Fitting a helical minibinder to a charged protein surface

Charged side chains are well solvated, so a binder that covers them must repay the lost water with complementary charges, hydrogen bonds or close packing. That is the problem at this site, where arginines, lysines and carboxylates mingle with a few nonpolar groups. The target is an SMP-30/Gluconolactonase/LRE-like region domain-containing protein from a Euryarchaeota archaeon, or possibly one domain of it. All structures and binding outcomes here come from a structure prediction model, and none has been measured.

Target sequence: MQELGFNPVRVDKGDSLSVIVGSMGEIMKVDSEGRTVGNFSVPFPSQPTYGTICSGKWIGAWVDRGFKKACMGAIPLDGELDFGRGRDFLRTMGSSASDVLPDSCLWTRDIEGEPMGLTSNGGEITFGVLNTGIYRVDGGANEIWRSPYPQWPELQDFSNVDSIIDMVHTPDGIAIWSESGGVSLVSEDKGAVLRSEVLKLPERVIGVRFDESIGWMLMMSGRYAAMMKEIGSEPWIINLPGPMMDCVNAGDGNWKWTGWRHDGIMEGGSPRILEREDIGVSIIGDRVLTNSGRWRGHAFTE

Starting binder: DKIDEIEYLLERLEVLAEEIERLLEEYEDLMENSDDENSEQFKRWREGILKEIEKAFEEMEWVYEMLMEAIRKLAEE

Predicted complex (target, then binder):
């Protein structure tokens, strides 16, 4: 497989096509076997902080704090991707820099605040705005509902609310996870809070994964991850050589993961870990995409 | 190979340094695009940049620890 030519930070996974996201705002289409589709582009000169695939489109959320801009936009996956304006162009725009939109979008929507989480299901999109609210929109960005930004009293010492790091659809609703271990389960149809909890975790949460047959994996910022069957269960803390960056169902109802200098798998109720020489960013098929844009095998393949 | 691992970790440190430089440029752009440093809007954007810088330094600490361990293991051979 060919190197990407940029530094990936995540993959926004879809059923047939996924989108690799780079540290400088690069996006590139990839299939379920890790084969790239076309060239990468940079629709906007900031890394999109969130992305999700919805009805043949990649929905991205951008924030550029230097130009006080936040927006969301939909890029169709069935066409070519074009480069947007660079940061130097934004600097020539002065106060008008906030009018510059990501390229290739079918629609865009300004966000008045920092986007916090983004997910999709059933042709609809759910996202948050820091200290403002949670929003559900249709595939054309028309509002379906809004609800208050989650509150976790045990985490709020003063005027600040906790940052949402991830949103995940489950059969029971949309699980909204915060950086400091808060979780709020909201209803899909109205955004009503069904459950709210705060987990005592040893580190900041950097991402979550959910699988209906396994449960939850909470990936943390340093040497830990946490497994739990369901929200409300006692988390099982796993010691790691470094951060876990992605995990998937290995095909047998057990987690398989990649991260900083290690790959892992759950086997016989226990984690098994093997070293890798690099930093795994995402598992796609039987391969690991590394942070240098290279493809490698997973240590537990076959 | 341990030398390949060290080279990979050094490459990662370089990428992180470039990311921090970009965040500092973003901070400079914010300062140039703001007239009221006491406004609530300015404070929110500034806090966002500083938080991203902090996260990048956390990542650098991890890469640095891995690099030092890899060098120590090589020196023990």
């Amino acid at each position: 497989m060919q190197e990407l030519g940029f530094n990936p930070v995540r993959v926004d996974k879809g059923d047939s096509l996924s989108v690799i996201v780079g540290s400088m705002g690069e996006i590139m289409k990839v299939d379920s076997e890790g084969r790239t589709v076309g060239n990468f582009s940079v629709p906007f000169p900031s890394q999109p902080t969130y992305g999700t695939i919805c009805s043949g489109k990649w929905i991205g959320a951008w924030v550029d704090r230097g130009f006080k801009k936040a927006c969301m936009g939909a890029i169709p996956l069935d066409g070519e991707l074009d480069f947007g304006r660079g940061r130097d162009f934004l600097r020539t725009m002065g106060s008008s820099a906030s009018d510059v939109l990501p390229d290739s979008c079918l629609w865009t929507r300004d966000i008045e605040g920092e986007p916090m989480g983004l997910t999709s299901n059933g042709g609809e999109i759910t996202f948050g705005v820091l200290n403002t609210g949670i929003y559900r929109v249709d595939g054309g960005a028309n509002e379906i509902w809004r609800s208050p930004y989650p509150q976790w009293p045990e985490l709020q010492d003063f005027s600040n609310v906790d940052s949402i790091i991830d949103m995940v659809h489950t059969p029971d609703g949309i699980a909204i996870w915060s950086e400091s271990g808060g979780v709020s389960l909201v209803s899909e149809d109205k955004g009503a809070v069904l459950r709210s909890e705060v987990l005592k975790l040893p580190e900041r949460v950097i991402g979550v994964r959910f699988d209906e047959s396994i449960g939850w994996m909470l990936m943390m910022s340093g040497r830990y991850a946490a497994m739990m069957k369901e929200i409300g269960s006692e988390p099982w803390i796993i010691n790691l050589p470094g951060p876990m960056m992605d995990c998937v169902n290995a095909g047998d109802g057990n987690w398989k993961w990649t991260g900083w200098r290690h790959d892992g798998i759950m086997e016989g109720g226990s984690p098994r870990i093997l070293e890798r020489e690099d930093i795994g960013v995402s598992i796609i098929g039987d391969r690991v995409l590394t942070n240098s844009g290279r493809w490698r095998g997973h240590a537990f393949t076959e | 190979d341990k030398i390949d691992e060290i080279e990979y970790l050094l490459e990662r440190l370089e990428v992180l340094a470039e990311e921090i430089e970009r965040l500092l440029e973003e901070y400079e752009d914010l300062m140039e695009n703001s007239d009221d440093e006491n406004s609530e809007q300015f404070k929110r954007w500034r806090e966002g940049i500083l938080k991203e810088i902090e996260k990048a330094f956390e990542e650098m600490e991890w890469v640095y620890e891995m690099l030092m361990e890899a060098i120590r293991k090589l020196a023990e051979e």

The binder has 77 residues and meets the target with two helices. Each round makes swaps in the baseline, the best binder so far, and compares the result with it.

1. E25V/L30I is predicted to bind worse than the starting design. In the baseline's first helix, Glu25 forms a salt bridge with the target's Arg91, and Leu30 rests on the target's Gly66 and Lys68. Valine cannot pair with arginine, and both new residues are β-branched, which helices tolerate less well. Either swap could be responsible, and the model finds no reliable placement for the variant.

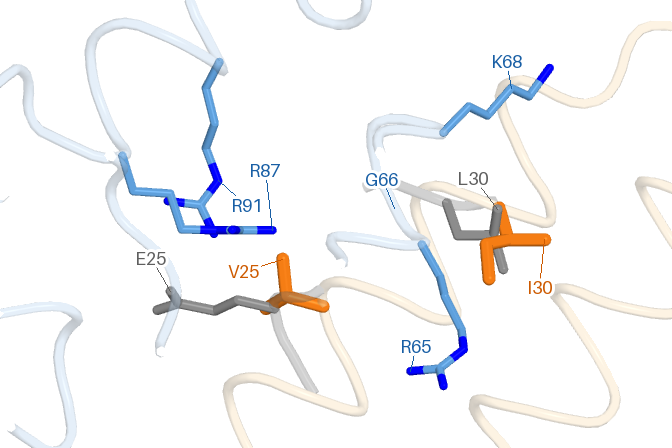
E25V/L30I near target Arg65, Gly66, Lys68, Arg87 and Arg91, with old side chains gray, new ones orange and target residues blue. Throughout, dashed lines are the polar contacts of just the one model drawn; the discussion ignores those that don't recur across predictions.

2. G48M ranks higher and becomes the baseline. Gly48, in the second helix, only grazes the target's Arg65 and Glu114, whereas methionine packs against target Glu114 and Leu130. Nearby, the binder's Glu26 trades hydrogen bonds to the target backbone for a salt bridge with Arg65. This lone swap earns the credit, probably by filling empty space and favoring the helix more than glycine does.

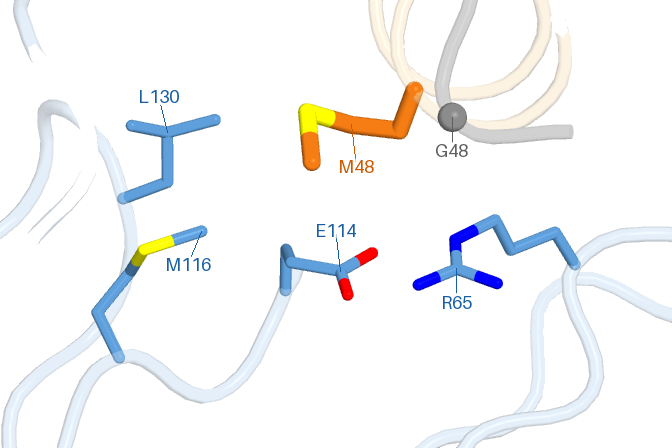
G48M beside target Arg65, Glu114, Met116 and Leu130.

3. R22A/L30E is far less likely to bind, by the model, and is dropped. Arg22 lies against the target's Met24, which alanine may be too short to reach. Leu30 packs on target Gly66 and Lys68 and shares a backbone hydrogen bond with Gly66. Glutamate might seem a good partner for the lysine, but it gives up nonpolar surface. With no dependable pose, the cause remains uncertain.

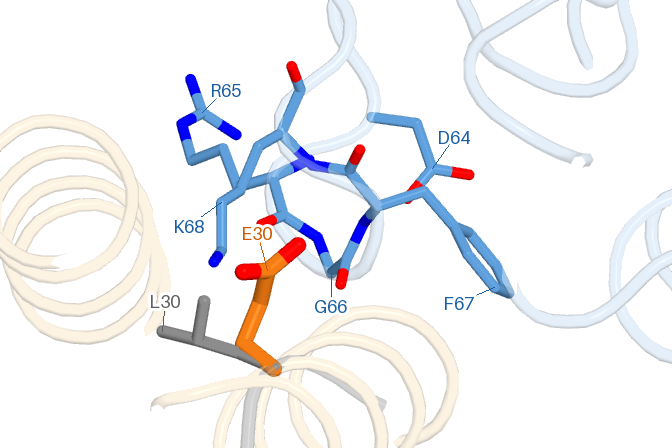
L30E, with the variant laid onto the earlier pose, near target Asp64, Arg65, Gly66, Phe67 and Lys68.

4. N33Y/W62M is expected to enhance affinity, and both swaps are kept. Asn33 touches only the target's Phe67, while the larger tyrosine also reaches Arg91 and Gly94. In the second helix, Trp62 covers a broad target patch including Gly222, Pro243 and Trp260, whereas methionine contacts just Ser221 and Gly222. The binder shifts, bringing its Tyr8 onto target Gly242 and Trp260. The gain may come from this reseating as much as from either side chain.

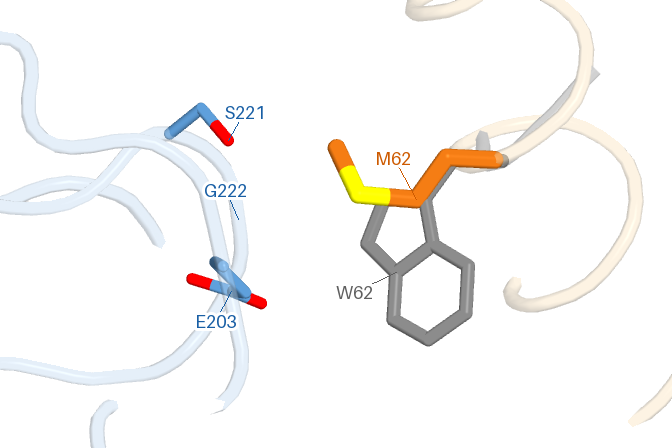
W62M, with the old binder laid onto the new pose, near target Glu203, Ser221 and Gly222.

5. With E52Y/K55M the design ranks lower, so the baseline stands. Tyrosine removes the like-charge pairing of Glu52 with the target's Glu114, hydrogen bonds to that residue and packs on target Arg65. Methionine lies against target Arg204 but forfeits the salt bridge from Lys55 to target Glu179. That loss plausibly outweighs the new contacts, though the swaps are not tested apart.

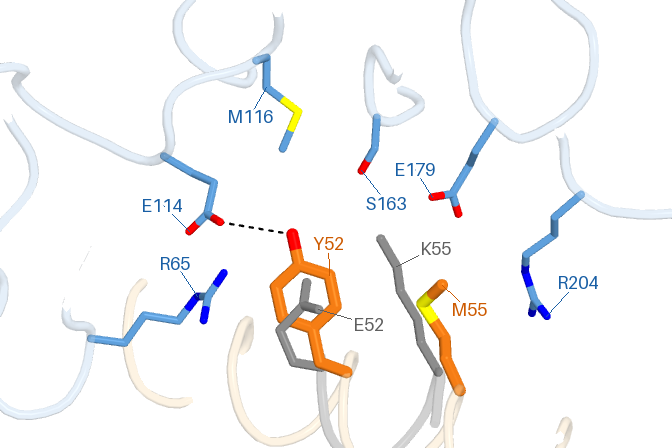
E52Y/K55M among target Arg65, Glu114, Met116, Ser163, Glu179 and Arg204.

6. E26T/W45E is predicted to bind far worse and is discarded. The baseline grips the target's Arg65 with both residues: Glu26 makes a salt bridge, and Trp45 spreads over it and the neighboring Val63, Lys68, Lys69 and Ala70. Threonine lacks the charge and glutamate the flat face. No convincing pose emerges, which suggests that at least one of these holds matters.

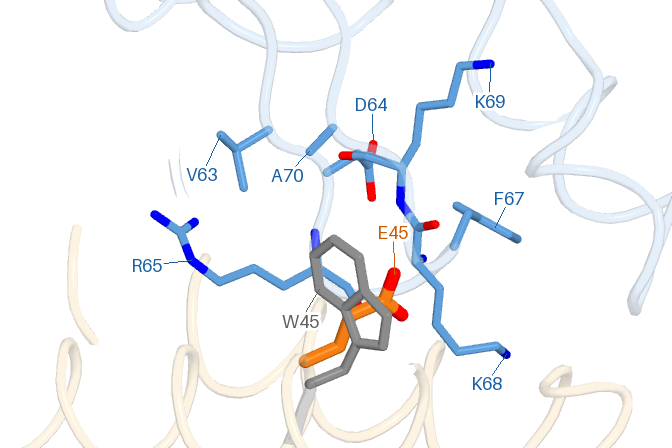
W45E, with the variant laid onto the earlier pose, near target Val63, Asp64, Arg65, Phe67, Lys68, Lys69 and Ala70.

7. The model rates V15M/I49F as more likely to bind, making it the new baseline. Met15 packs on the target's Trp260 just as valine does, and Phe49 merely brushes the target's Arg65, on which isoleucine packs. These contacts do not explain the gain. Changes elsewhere may contribute, including a salt bridge from binder Lys51 to target Glu114 and a hydrogen bond from binder Tyr33 to the backbone of target Arg91.

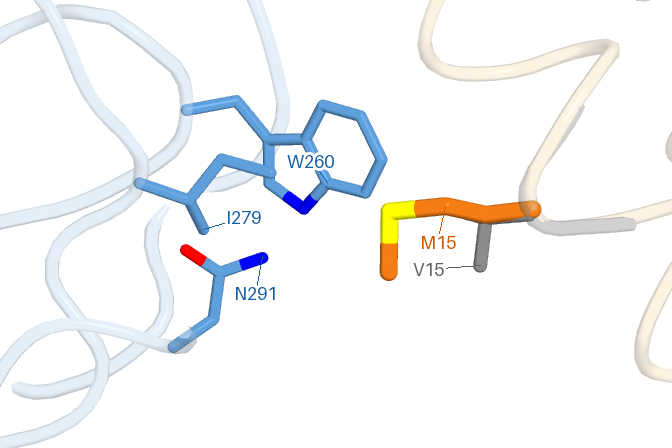
V15M near target Trp260, Ile279 and Asn291.

8. M48K/K55E ranks far lower and is not kept. Met48 packs against the target's Arg65 and Glu114, so a lysine there could meet repulsion as well as attraction. Reversing the charge of Lys55 removes its salt bridge and would face target Glu179 with another carboxylate. Both explanations are inferences, since the variant cannot be placed with confidence.

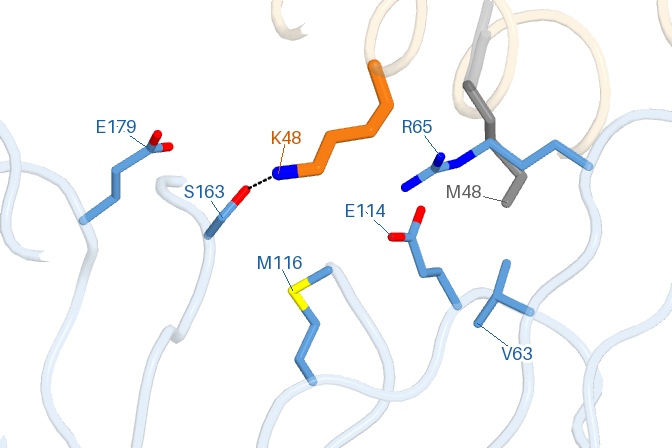
M48K near target Val63, Arg65, Glu114, Met116, Ser163 and Glu179.

9. E25R/E52D is expected to reduce affinity, leaving the baseline unchanged. Asp52 gains a salt bridge with the target's Arg65 but, like the glutamate it replaces, sits near target Glu114. Arg25 loses the bridge to target Arg91 and finds no lasting partner. As in round 1, removing the acid at position 25 accompanies a decline, although a second swap again clouds the reading.

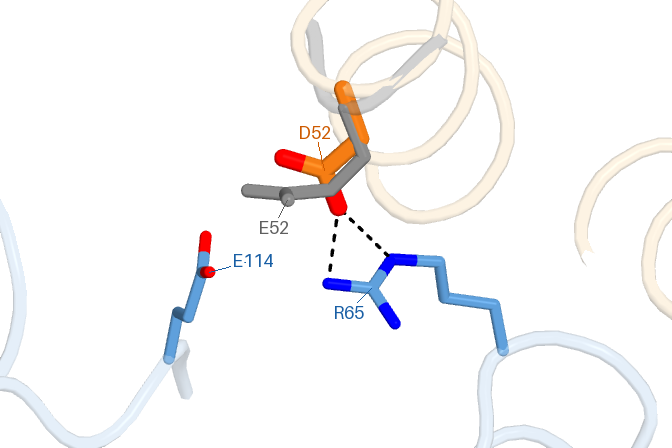
E52D beside target Arg65 and Glu114.

10. Y8D/E26R is predicted to bind worse and is set aside. Tyr8 lies on the target's Arg261, while aspartate lies against another acid, target Asp278. Arg26 escapes the like charge of target Asp64, but loses the salt bridge with Arg65 and ends up against the target's positive Arg87. Both swaps thus appear to exchange a favorable neighbor for a repulsive one.

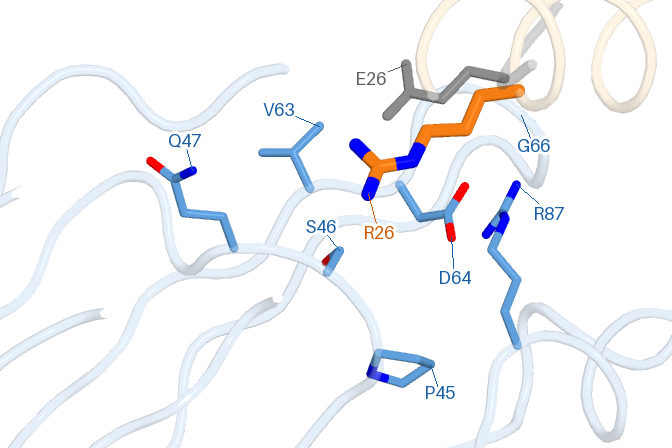
E26R among target Pro45, Ser46, Gln47, Val63, Asp64, Gly66 and Arg87.

11. R12F/W45F ranks higher and takes over as the baseline. Arg12 hydrogen bonds to the backbone of the target's Ser221 and packs on Pro243 and Trp260. Phenylalanine gives up that bond and settles on target Trp260 and Ile279, a nonpolar pair suited to a ring. Phe45 covers less than tryptophan but retains target Arg65 and Lys68. The binder also moves, bringing its Glu5 against target Arg261, so the credit cannot be divided.

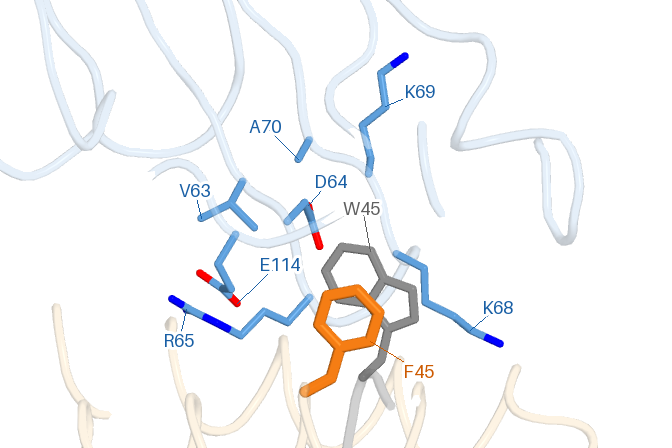
W45F near target Val63, Asp64, Arg65, Lys68, Lys69, Ala70 and Glu114.

12. F12K/E18W is less likely to bind, by the model, and the baseline holds. Glu18 scarcely reaches the target's Met24, and tryptophan makes no stable contact. Lys12 behaves much like the earlier arginine, bonding to the backbone of target Ser221 and touching Trp260 but not Ile279. The pose shifts, and binder Glu5 stops packing on target Arg261. Together with round 11, this suggests that position 12 prefers a ring to a cation.

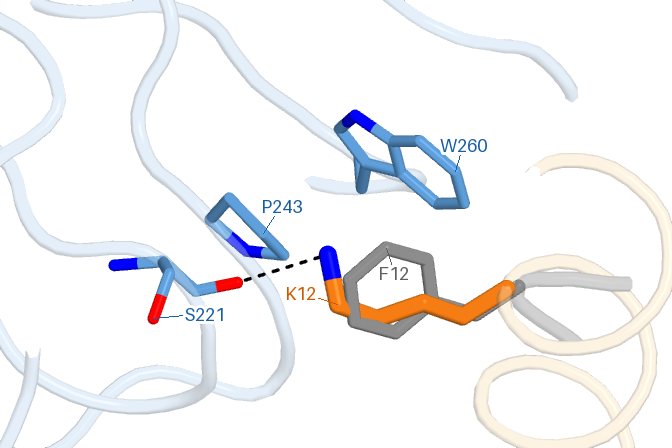
F12K, with the old binder laid onto the new pose, near target Ser221, Pro243 and Trp260.

13. D1G/E18Q is predicted to bind better, and both swaps are carried forward. At the binder's N terminus, Asp1 makes a backbone hydrogen bond with the target's Glu277, which glycine hardly touches. Gln18 stays as marginal to target Met24 as glutamate is. Removing an acid near Glu277 may help, as may new hydrogen bonds from binder Glu19 to target Gln47 and from binder Arg22 to the backbone of target Pro45.

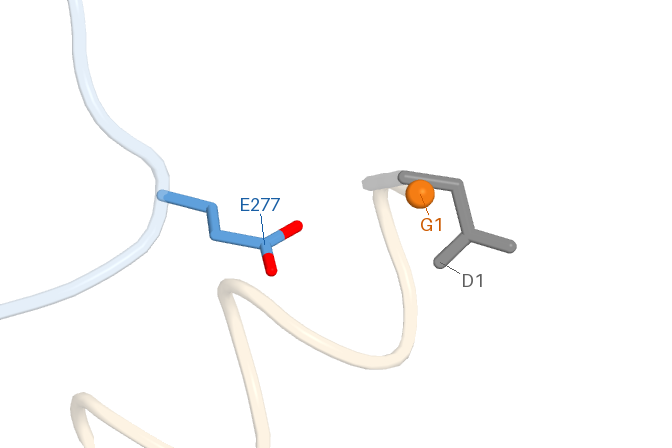
D1G beside target Glu277.

14. E5Q/Y8N ranks about level with the baseline and is not adopted. Gln5 turns the salt bridge with the target's Arg261 into a hydrogen bond, while removing a like charge near target Glu275. Asn8 keeps tyrosine's contact with target Asp278, loses that with Glu277, and hydrogen bonds to Asn291 instead of Arg296. The gains and losses seem to cancel.

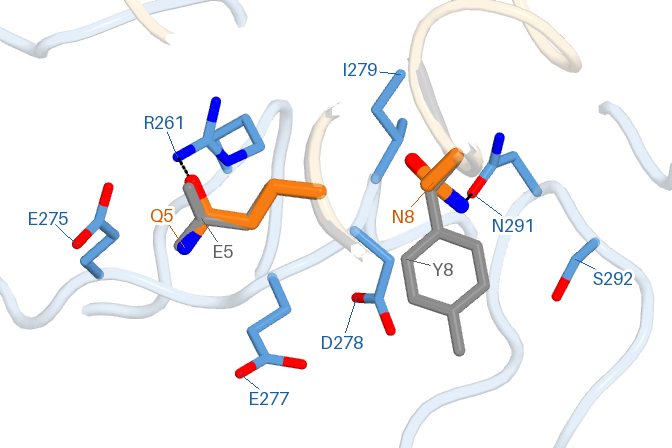
E5Q/Y8N among target Arg261, Glu275, Glu277, Asp278, Ile279, Asn291 and Ser292.

15. Y8N/Q41E leaves predicted binding essentially unchanged, and the baseline remains. Asn8 again hydrogen bonds to the target's Asn291 in place of tyrosine's bond to Arg296. Glu41 rests on target Lys68 as glutamine does, without forming a salt bridge. Position 8 apparently does not need a ring in this pose.

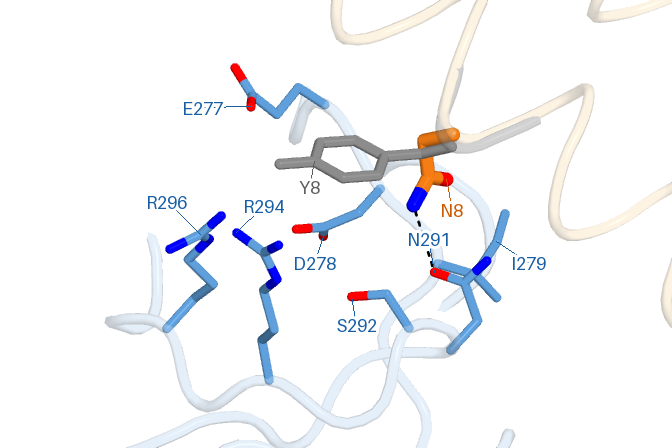
Y8N near target Glu277, Asp278, Ile279, Asn291, Ser292, Arg294 and Arg296.

The best design is the baseline from round 13, carrying D1G/R12F/V15M/E18Q/N33Y/W45F/G48M/I49F/W62M. It ranks far above the start, and its interface is modelled with confidence.

Final binder: GKIDEIEYLLEFLEMLAQEIERLLEEYEDLMEYSDDENSEQFKRFREMFLKEIEKAFEEMEMVYEMLMEAIRKLAEE

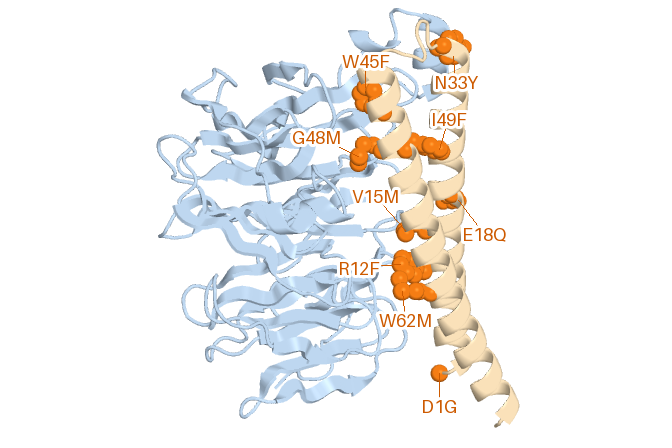
The final complex, with the target pale blue, the binder pale orange and side chains that differ from the start as orange spheres.

The predictions favor a binder that combines nonpolar packing at two patches with well-placed charges. Around the target's Trp260 and Ile279, they favor an aromatic ring at binder position 12, with Met62, Val63 and Met66 of the binder also covering the tryptophan. Along the target's Arg65 to Lys68, they favor leucine at 30, aromatics at 33 and 45, and methionine at 48, the only swap shown to help on its own.

The favored charges are an acid at binder position 26 for target Arg65 and a lysine at 55 for target Glu179. Binder Asp29 also bridges to target Arg87 and Arg91, and binder Glu58 to target Arg204, though neither is varied. Positions 5, 8 and 41 appear to accept some polar alternatives.

The changes to avoid, each seen only in a paired swap, are charges at 30, 45 or 48, a cation at 12, an acid at 8, shortening Arg22, and removing or reversing the charge at 25, 26 or 55.